Student: The target is a tetratrico peptide repeat group 5 domain-containing protein from Geodermatophilaceae.

Target sequence: MLACWRWDETRDPALESELRAGADLHPSTRVDLADLLRTAGRLDEARSALEAGALRSEEESWRPLGSLLAEEFDHPVAAAAAYRAGIDAGDLHCHHDLGVLLLDQGDVDGAIEQLLRGAEGGDQLAARVLRQVLDAES

Starting binder: SRRERAAEIAALFDELAEKHRGGSPRARLQLRLSRIEWRGSGNTDIEAALEFLRRLDETLREIDARR

Co-folded model of the target and the binder:
């Protein structure tokens, strides 16, 4: 059963058991389970789910793990490591997220480098953020 | 064709990049980003590209004049 589509449409917390049953079968289902857990404020459980996906080499787990670590756990060093692992696994959107994290830390030069790599890979959000950074720097 | 116009525009960007080969790192970054932005637009209108490149050339010159 494709509980991921129902989660995307309804955000119904009653879907937890179906998402959990599918999490080991479909990486996108594990990510949706983690999103449900995060939305419910169950942050340690959300982290454990995404770390399990990362251990299984599921590339889809890295970007949400980085976001969770940065925004909910206030662990920017661990968040950056997760985003870099996502980049190494081929998730080019992690360049954008890492770039934004670096901006928040005041590392403008590092952010420019990451945002440019994301933009060169076709991430239009990365290109837009980079334009905003360059316009502010002039 | 659309492919031929895209190739012509790419060549115009190459010419501008060569003109600014000795430019500052900031000017070269501006050019790289503008090229990405143009490609992302999907626009193959040659006249629009020429105006975009004219404005970009002005921007690159202004960046390098401030050093």
């Amino acid at each position: 059963m494709l509980a991921c589509w129902r989660w995307d449409e309804t955000r119904d917390p009653a879907l937890e058991s179906e998402l959990r049953a599918g999490a080991d079968l479909h990486p996108s289902t594990r990510v949706d389970l983690a999103d449900l857990l995060r939305t419910a404020g169950r942050l340690d459980e959300a982290r454990s789910a995404l770390e399990a996906g990362a251990l299984r080499s599921e590339e889809e787990s890295w970007r949400p793990l980085g976001s969770l670590l940065a925004e909910e756990f206030d662990h920017p060093v661990a968040a950056a490591a997760a985003y870099r692992a996502g980049i190494d696994a081929g998730d080019l959107h992690c360049h954008h997220d890492l770039g934004v994290l670096l901006l928040d830390q005041g590392d403008v030069d590092g952010a420019i480098e990451q945002l440019l790599r994301g933009a060169e890979g076709g991430d239009q959000l990365a290109a837009r953020v980079l334009r905003q950074v360059l316009d502010a720097e002039s | 064709s659309r492919r031929e116009r895209a190739a012509e525009i790419a060549a115009l960007f190459d010419e501008l990049a060569e003109k600014h080969r000795g430019g500052s790192p900031r000017a070269r970054l501006q050019l790289r980003l503008s090229r990405i932005e143009w490609r992302g637009s999907g626009n193959t209108d040659i006249e629009a590209a020429l105006e975009f490149l004219r404005r970009l050339d002005e921007t690159l010159r202004e960046i390098d004049a401030r050093r």

All structures and binding effects here are model predictions, so experiments might show something different.

The first swap is Q30W, where the binder's Gln30 hydrogen-bonds to the target's Arg131. Is binding predicted to survive intact?

Tutor: No, it weakens sharply, and no reliable binding arrangement emerges. The bulky ring probably makes a poor substitute for an amide that accepts a hydrogen bond from arginine.

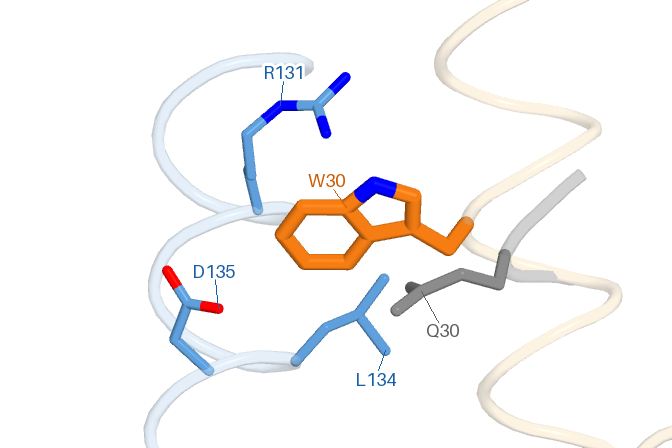
Q30W is shown near Arg131, Leu134 and Asp135, with the old side chain gray, the new one orange and target residues blue. In every panel, a dashed line is a polar contact in that particular model; the text counts only contacts that most of the models share.

Student: The binder's Ser34 also hydrogen-bonds to Arg131. What does S34Q do?

Tutor: It greatly weakens predicted binding, leaving the binder's placement uncertain. Glutamine can form hydrogen bonds too, so its extra size may be the trouble.

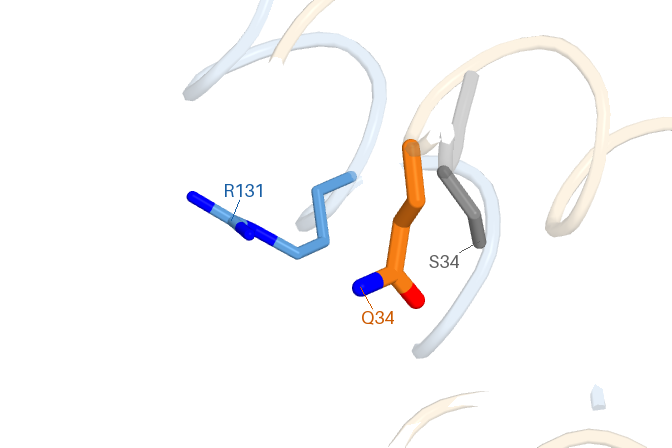
S34Q is shown with the target's Arg131.

Student: Next come L33V, I36F and E37Y together. Leu33 rests against the target's Ala127, Leu130 and Arg131, Ile36 against Ala119 and Glu120, and Glu37 forms a salt bridge with Arg131. Is this design better, worse or the same?

Tutor: Far worse in the prediction, with no dependable docking. Reshaping two hydrophobic contacts and removing a charge could each hurt, but their effects can't be separated.

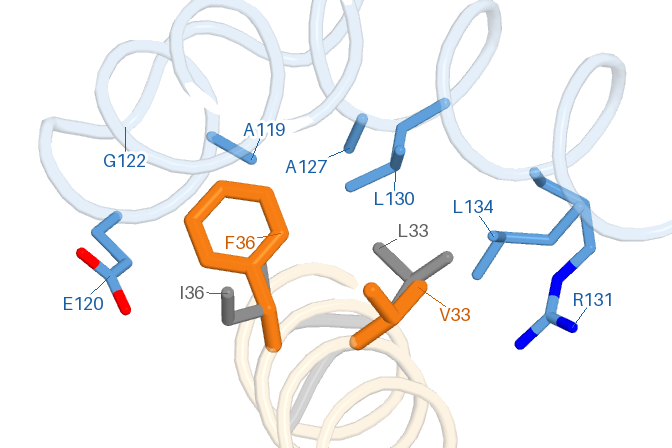
I36F and L33V are overlaid on the earlier pose, near the target's Ala119, Glu120, Ala127 and Leu130.

Student: The binder's Arg32 lies against the target's Leu116 and forms a salt bridge with Glu120. Does binding survive R32L?

Tutor: No, it is expected to weaken greatly, and the complex is left uncertain. Leucine could suit Leu116, but may be a poor neighbor for the acidic Glu120.

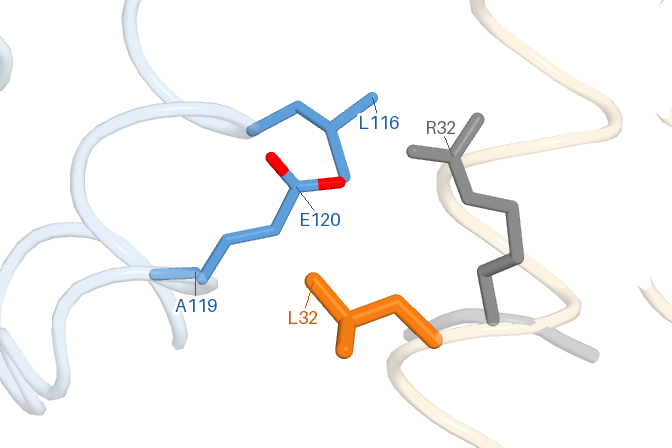
R32L is shown with the target's Leu116, Ala119 and Glu120.

Student: What does E37T do alone, given Glu37's salt bridge to Arg131?

Tutor: Computed binding falls steeply, with no trustworthy fit. Threonine probably lacks both the reach and the charge to hold that arginine.

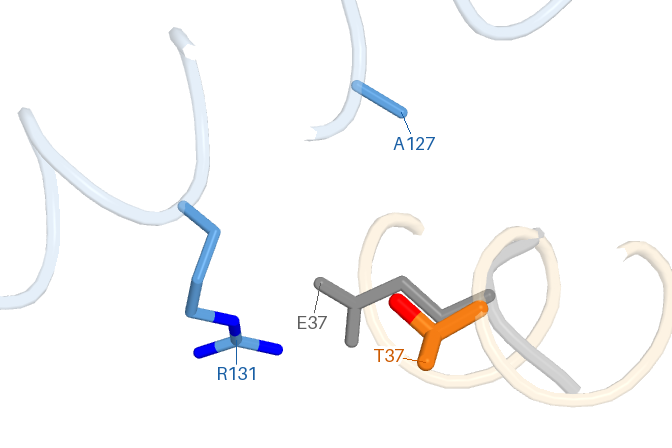
E37T is overlaid on the earlier pose, beside the target's Ala127 and Arg131.

Student: How does R32K compare with the baseline, where Arg32 contacts Leu116 and Glu120?

Tutor: It is predicted to bind better, and becomes the baseline. Lys32 only grazes those two residues, so the contacts don't explain the gain. Given the leucine result, a flexible, positive side chain may matter more than a fixed salt bridge.

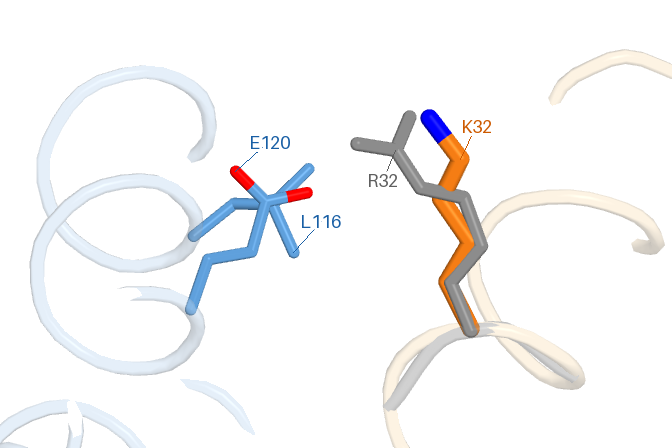
R32K is shown with the target's Leu116 and Glu120.

Student: Now K32M, I36E and E37R change that lightly touching lysine, the isoleucine against Ala119 and Glu120, and the glutamate paired with Arg131. Does binding hold up?

Tutor: No, modelled binding is far weaker, with no convincing placement. The design may bring like charges together twice, Glu36 by the target's Glu120 and Arg37 by its Arg131, though no single swap can be blamed.

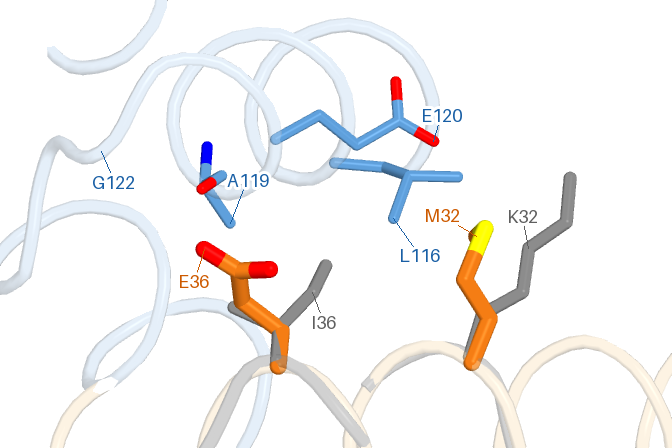
K32M and I36E are overlaid on the earlier pose, near the target's Leu116, Ala119 and Glu120.

Student: What about L33I, I36L and E37T? Leu33 covers Ala127, Leu130 and Arg131, Ile36 meets Ala119 and Glu120, and Glu37 pairs with Arg131.

Tutor: They weaken predicted binding greatly, and the docking is unreliable. E37T was already very damaging alone, so this says little about the two conservative hydrophobic swaps.

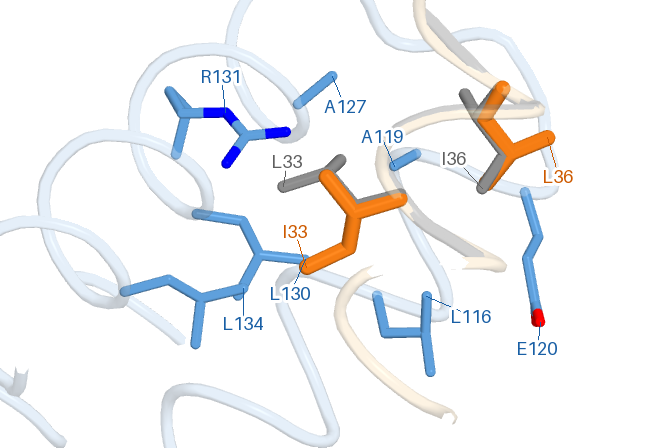
L33I and I36L are overlaid on the earlier pose, near the target's Ala119, Glu120, Ala127 and Leu130.

Student: The binder's Arg26 leans on the target's Leu134 and hydrogen-bonds to its backbone. Is R26Y better, worse or the same?

Tutor: About the same by prediction, so the baseline keeps arginine. Tyrosine preserves both interactions and also touches the target's Glu137, while the binder's Gln30 gains contact with Leu134. The positive charge seems dispensable here.

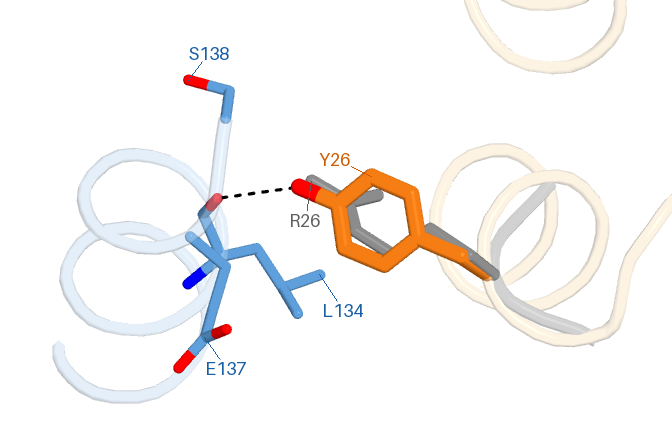
R26Y is shown with the target's Leu134, Glu137 and Ser138.

Student: Does binding survive E37Q, which replaces Arg131's salt-bridge partner with an amide?

Tutor: No, it is computed to weaken drastically, with no credible complex. Glutamine is nearly the same size as glutamate, which suggests that the negative charge matters.

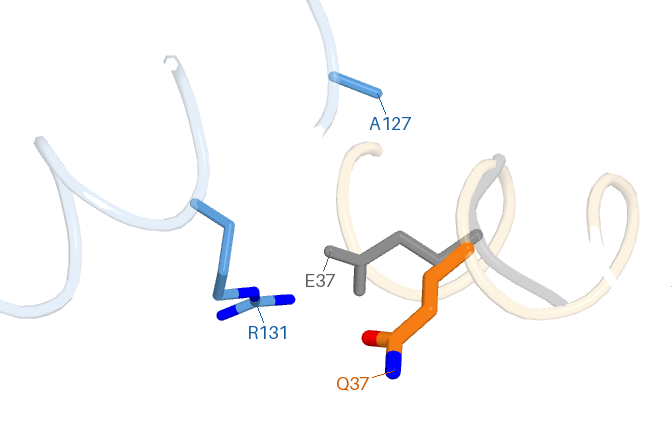
E37Q is overlaid on the earlier pose, beside the target's Ala127 and Arg131.

Student: What do R26Y, L29W and R39E do together? Arg26 holds Leu134, Leu29 sits against Leu116 and Leu134, and Arg39 has no lasting target contact.

Tutor: They greatly strengthen predicted binding, and all three enter the baseline. Trp29 lies across the target's Asp109, Ile112 and Glu113. Tyr26 now hydrogen-bonds to Asp109 and touches Ile112 and Glu137, while Glu39 makes no steady contact. The binder's Leu33 also picks up Leu134, and its Arg67 hydrogen-bonds to the backbone of Glu137. The two rings plausibly bury more surface, but this design alone can't assign the credit.

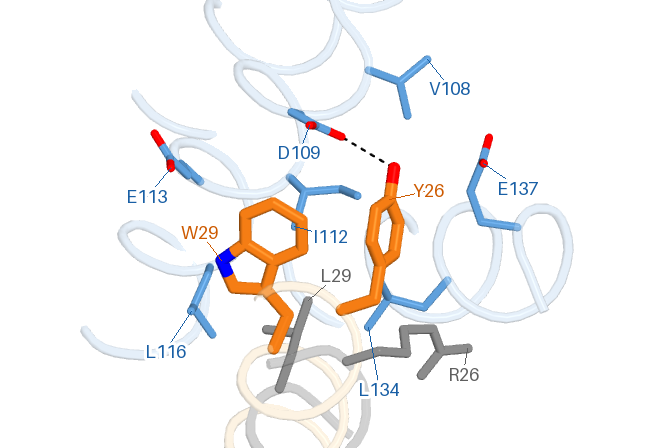
L29W and R26Y are shown with the target's Asp109, Ile112, Glu113, Leu134 and Glu137.

Student: Gln30 still hydrogen-bonds to Arg131. How does Q30R compare with the baseline?

Tutor: Its expected binding is worse. Arg30 forms a salt bridge with the target's Asp135, but puts a positive charge close to Arg131. That repulsion, with the lost hydrogen bond, probably outweighs the new pairing.

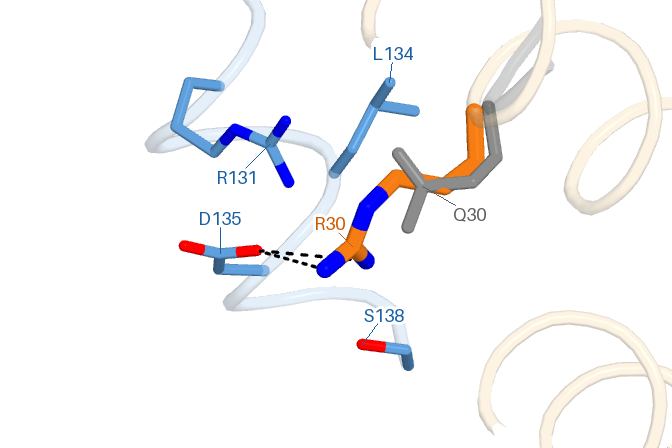
Q30R is shown with the target's Arg131, Leu134 and Asp135.

Student: The binder's Arg35 has no consistent contact with the target. Does binding survive R35Q intact?

Tutor: Yes, predicted binding is about unchanged, and the baseline stays. Glutamine makes no regular contact either, which likely explains the tolerance.

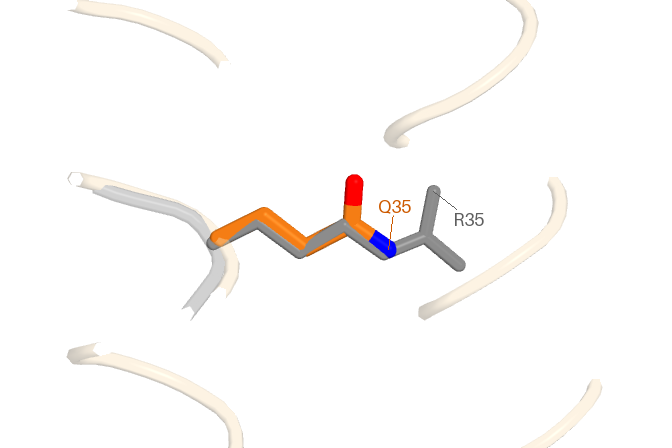
R35Q is shown with no target residue close enough to draw.

Student: What does W29L do, replacing the ring that covers Asp109, Ile112 and Glu113?

Tutor: It weakens modelled binding greatly. Leucine returns to Leu116 and Leu134. Tyr26 loses its Asp109 hydrogen bond and Ile112 contact, shifting to Leu134, and Lys32 loses contact with Leu116. This isolates tryptophan as important to the earlier gain, perhaps both for its broad surface and for positioning Tyr26.

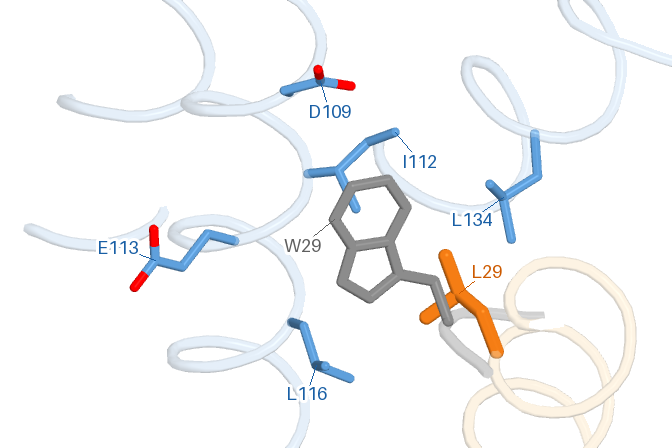
W29L is shown with the target's Asp109, Ile112, Glu113, Leu116 and Leu134.

Student: Is Q30E better, worse or the same as the baseline, with its Gln30 hydrogen bond to Arg131?

Tutor: Better, the prediction says, and Glu30 is carried forward. It forms a salt bridge with Arg131, and Tyr26 gains contact with Leu134. The target's Asp135 is a nearby like charge, but Arg131 seems to dominate, which fits the opposite result with arginine.

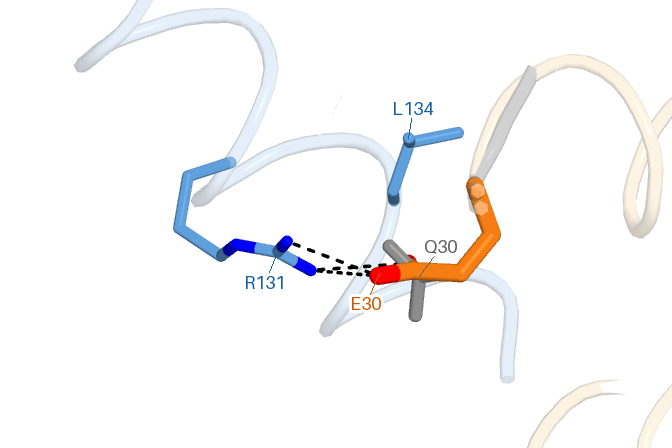
Q30E is shown with the target's Arg131 and Leu134.

Student: By now Ser34 only brushes Arg131. Does binding survive S34W?

Tutor: No, it is predicted to weaken greatly. Tryptophan hardly touches Arg131 either, while Tyr26 loses Leu134 and Leu33 loses Ala127. As with glutamine, extra bulk may disturb how the binder's helix sits.

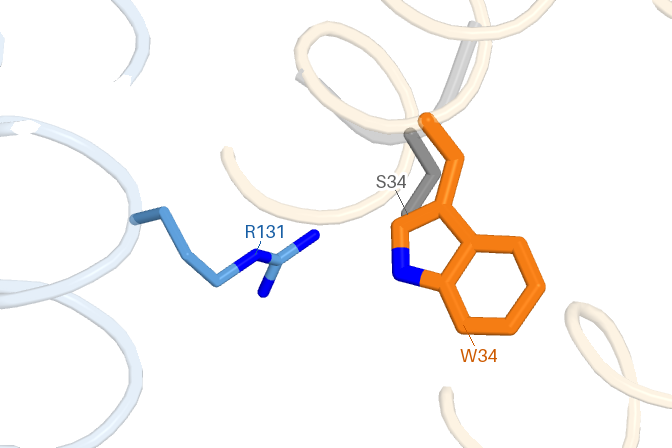
S34W is shown with the target's Arg131.

Student: What do K32Q, L33K and R67H do? Lys32 touches Leu116, close to the target's like-charged Arg117. Leu33 contacts Ala127, Leu130, Arg131 and Leu134. Arg67, in a loop, holds Glu137 by a salt bridge and a backbone hydrogen bond.

Tutor: Computed binding drops sharply, and the binder has no reliable placement. Putting lysine into a largely hydrophobic patch beside Arg131 is a plausible cause, but the other swaps may contribute.

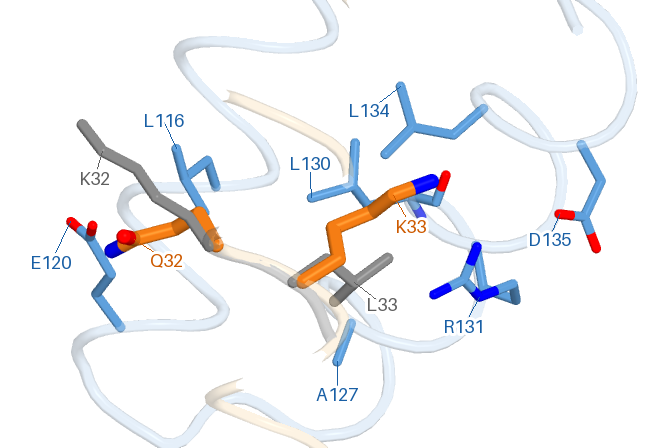
L33K and K32Q are overlaid on the earlier pose, near the target's Leu116, Ala127, Leu130 and Arg131.

Student: How does E37D compare, shortening the acid that pairs with Arg131?

Tutor: Its predicted binding is far worse, although Asp37 keeps the salt bridge. The contacts don't explain the loss, but charge alone seems insufficient, and glutamate's extra carbon may allow better geometry.

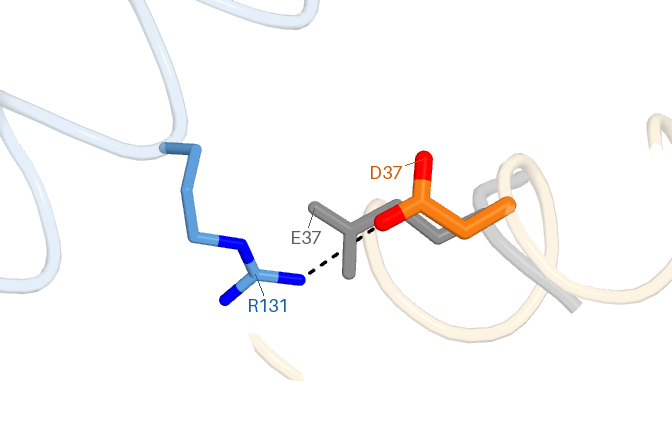
E37D is shown with the target's Arg131.

Student: Which design comes out best overall?

Tutor: The one carrying R26Y, L29W, Q30E, R32K and R39E. It has a confidently modelled interface and is predicted to bind far better than the starting binder.

Its sequence is: SRRERAAEIAALFDELAEKHRGGSPYARWELKLSRIEWEGSGNTDIEAALEFLRRLDETLREIDARR

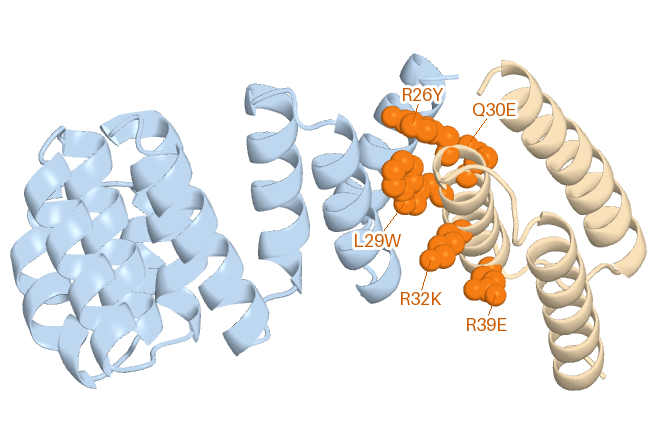
The whole final complex is shown with the target pale blue, the binder pale orange and side chains that differ from the start as orange spheres.

Student: So what does this target want from a binder?

Tutor: The predictions favor an interface carried mainly by the binder's second helix. Position 29 wants a large aromatic, with tryptophan covering the target's Asp109, Ile112, Glu113 and Leu134. Tyr26 hydrogen-bonds to Asp109 beside it, though tyrosine offers no clear gain alone. The target's Arg131 is best served by glutamates at both 30 and 37, and lysine does best of those tried at 32, against Leu116.

Leu33 and Ile36 supply hydrophobic packing, around Leu130 and Ala119 respectively, and Arg67 pairs with Glu137. None of these is swapped alone, so their exact requirements remain open, as does the value of Glu39.

The predictions argue against arginine or tryptophan at 30, leucine at 29 or 32, enlarging Ser34, and either shortening or neutralizing Glu37.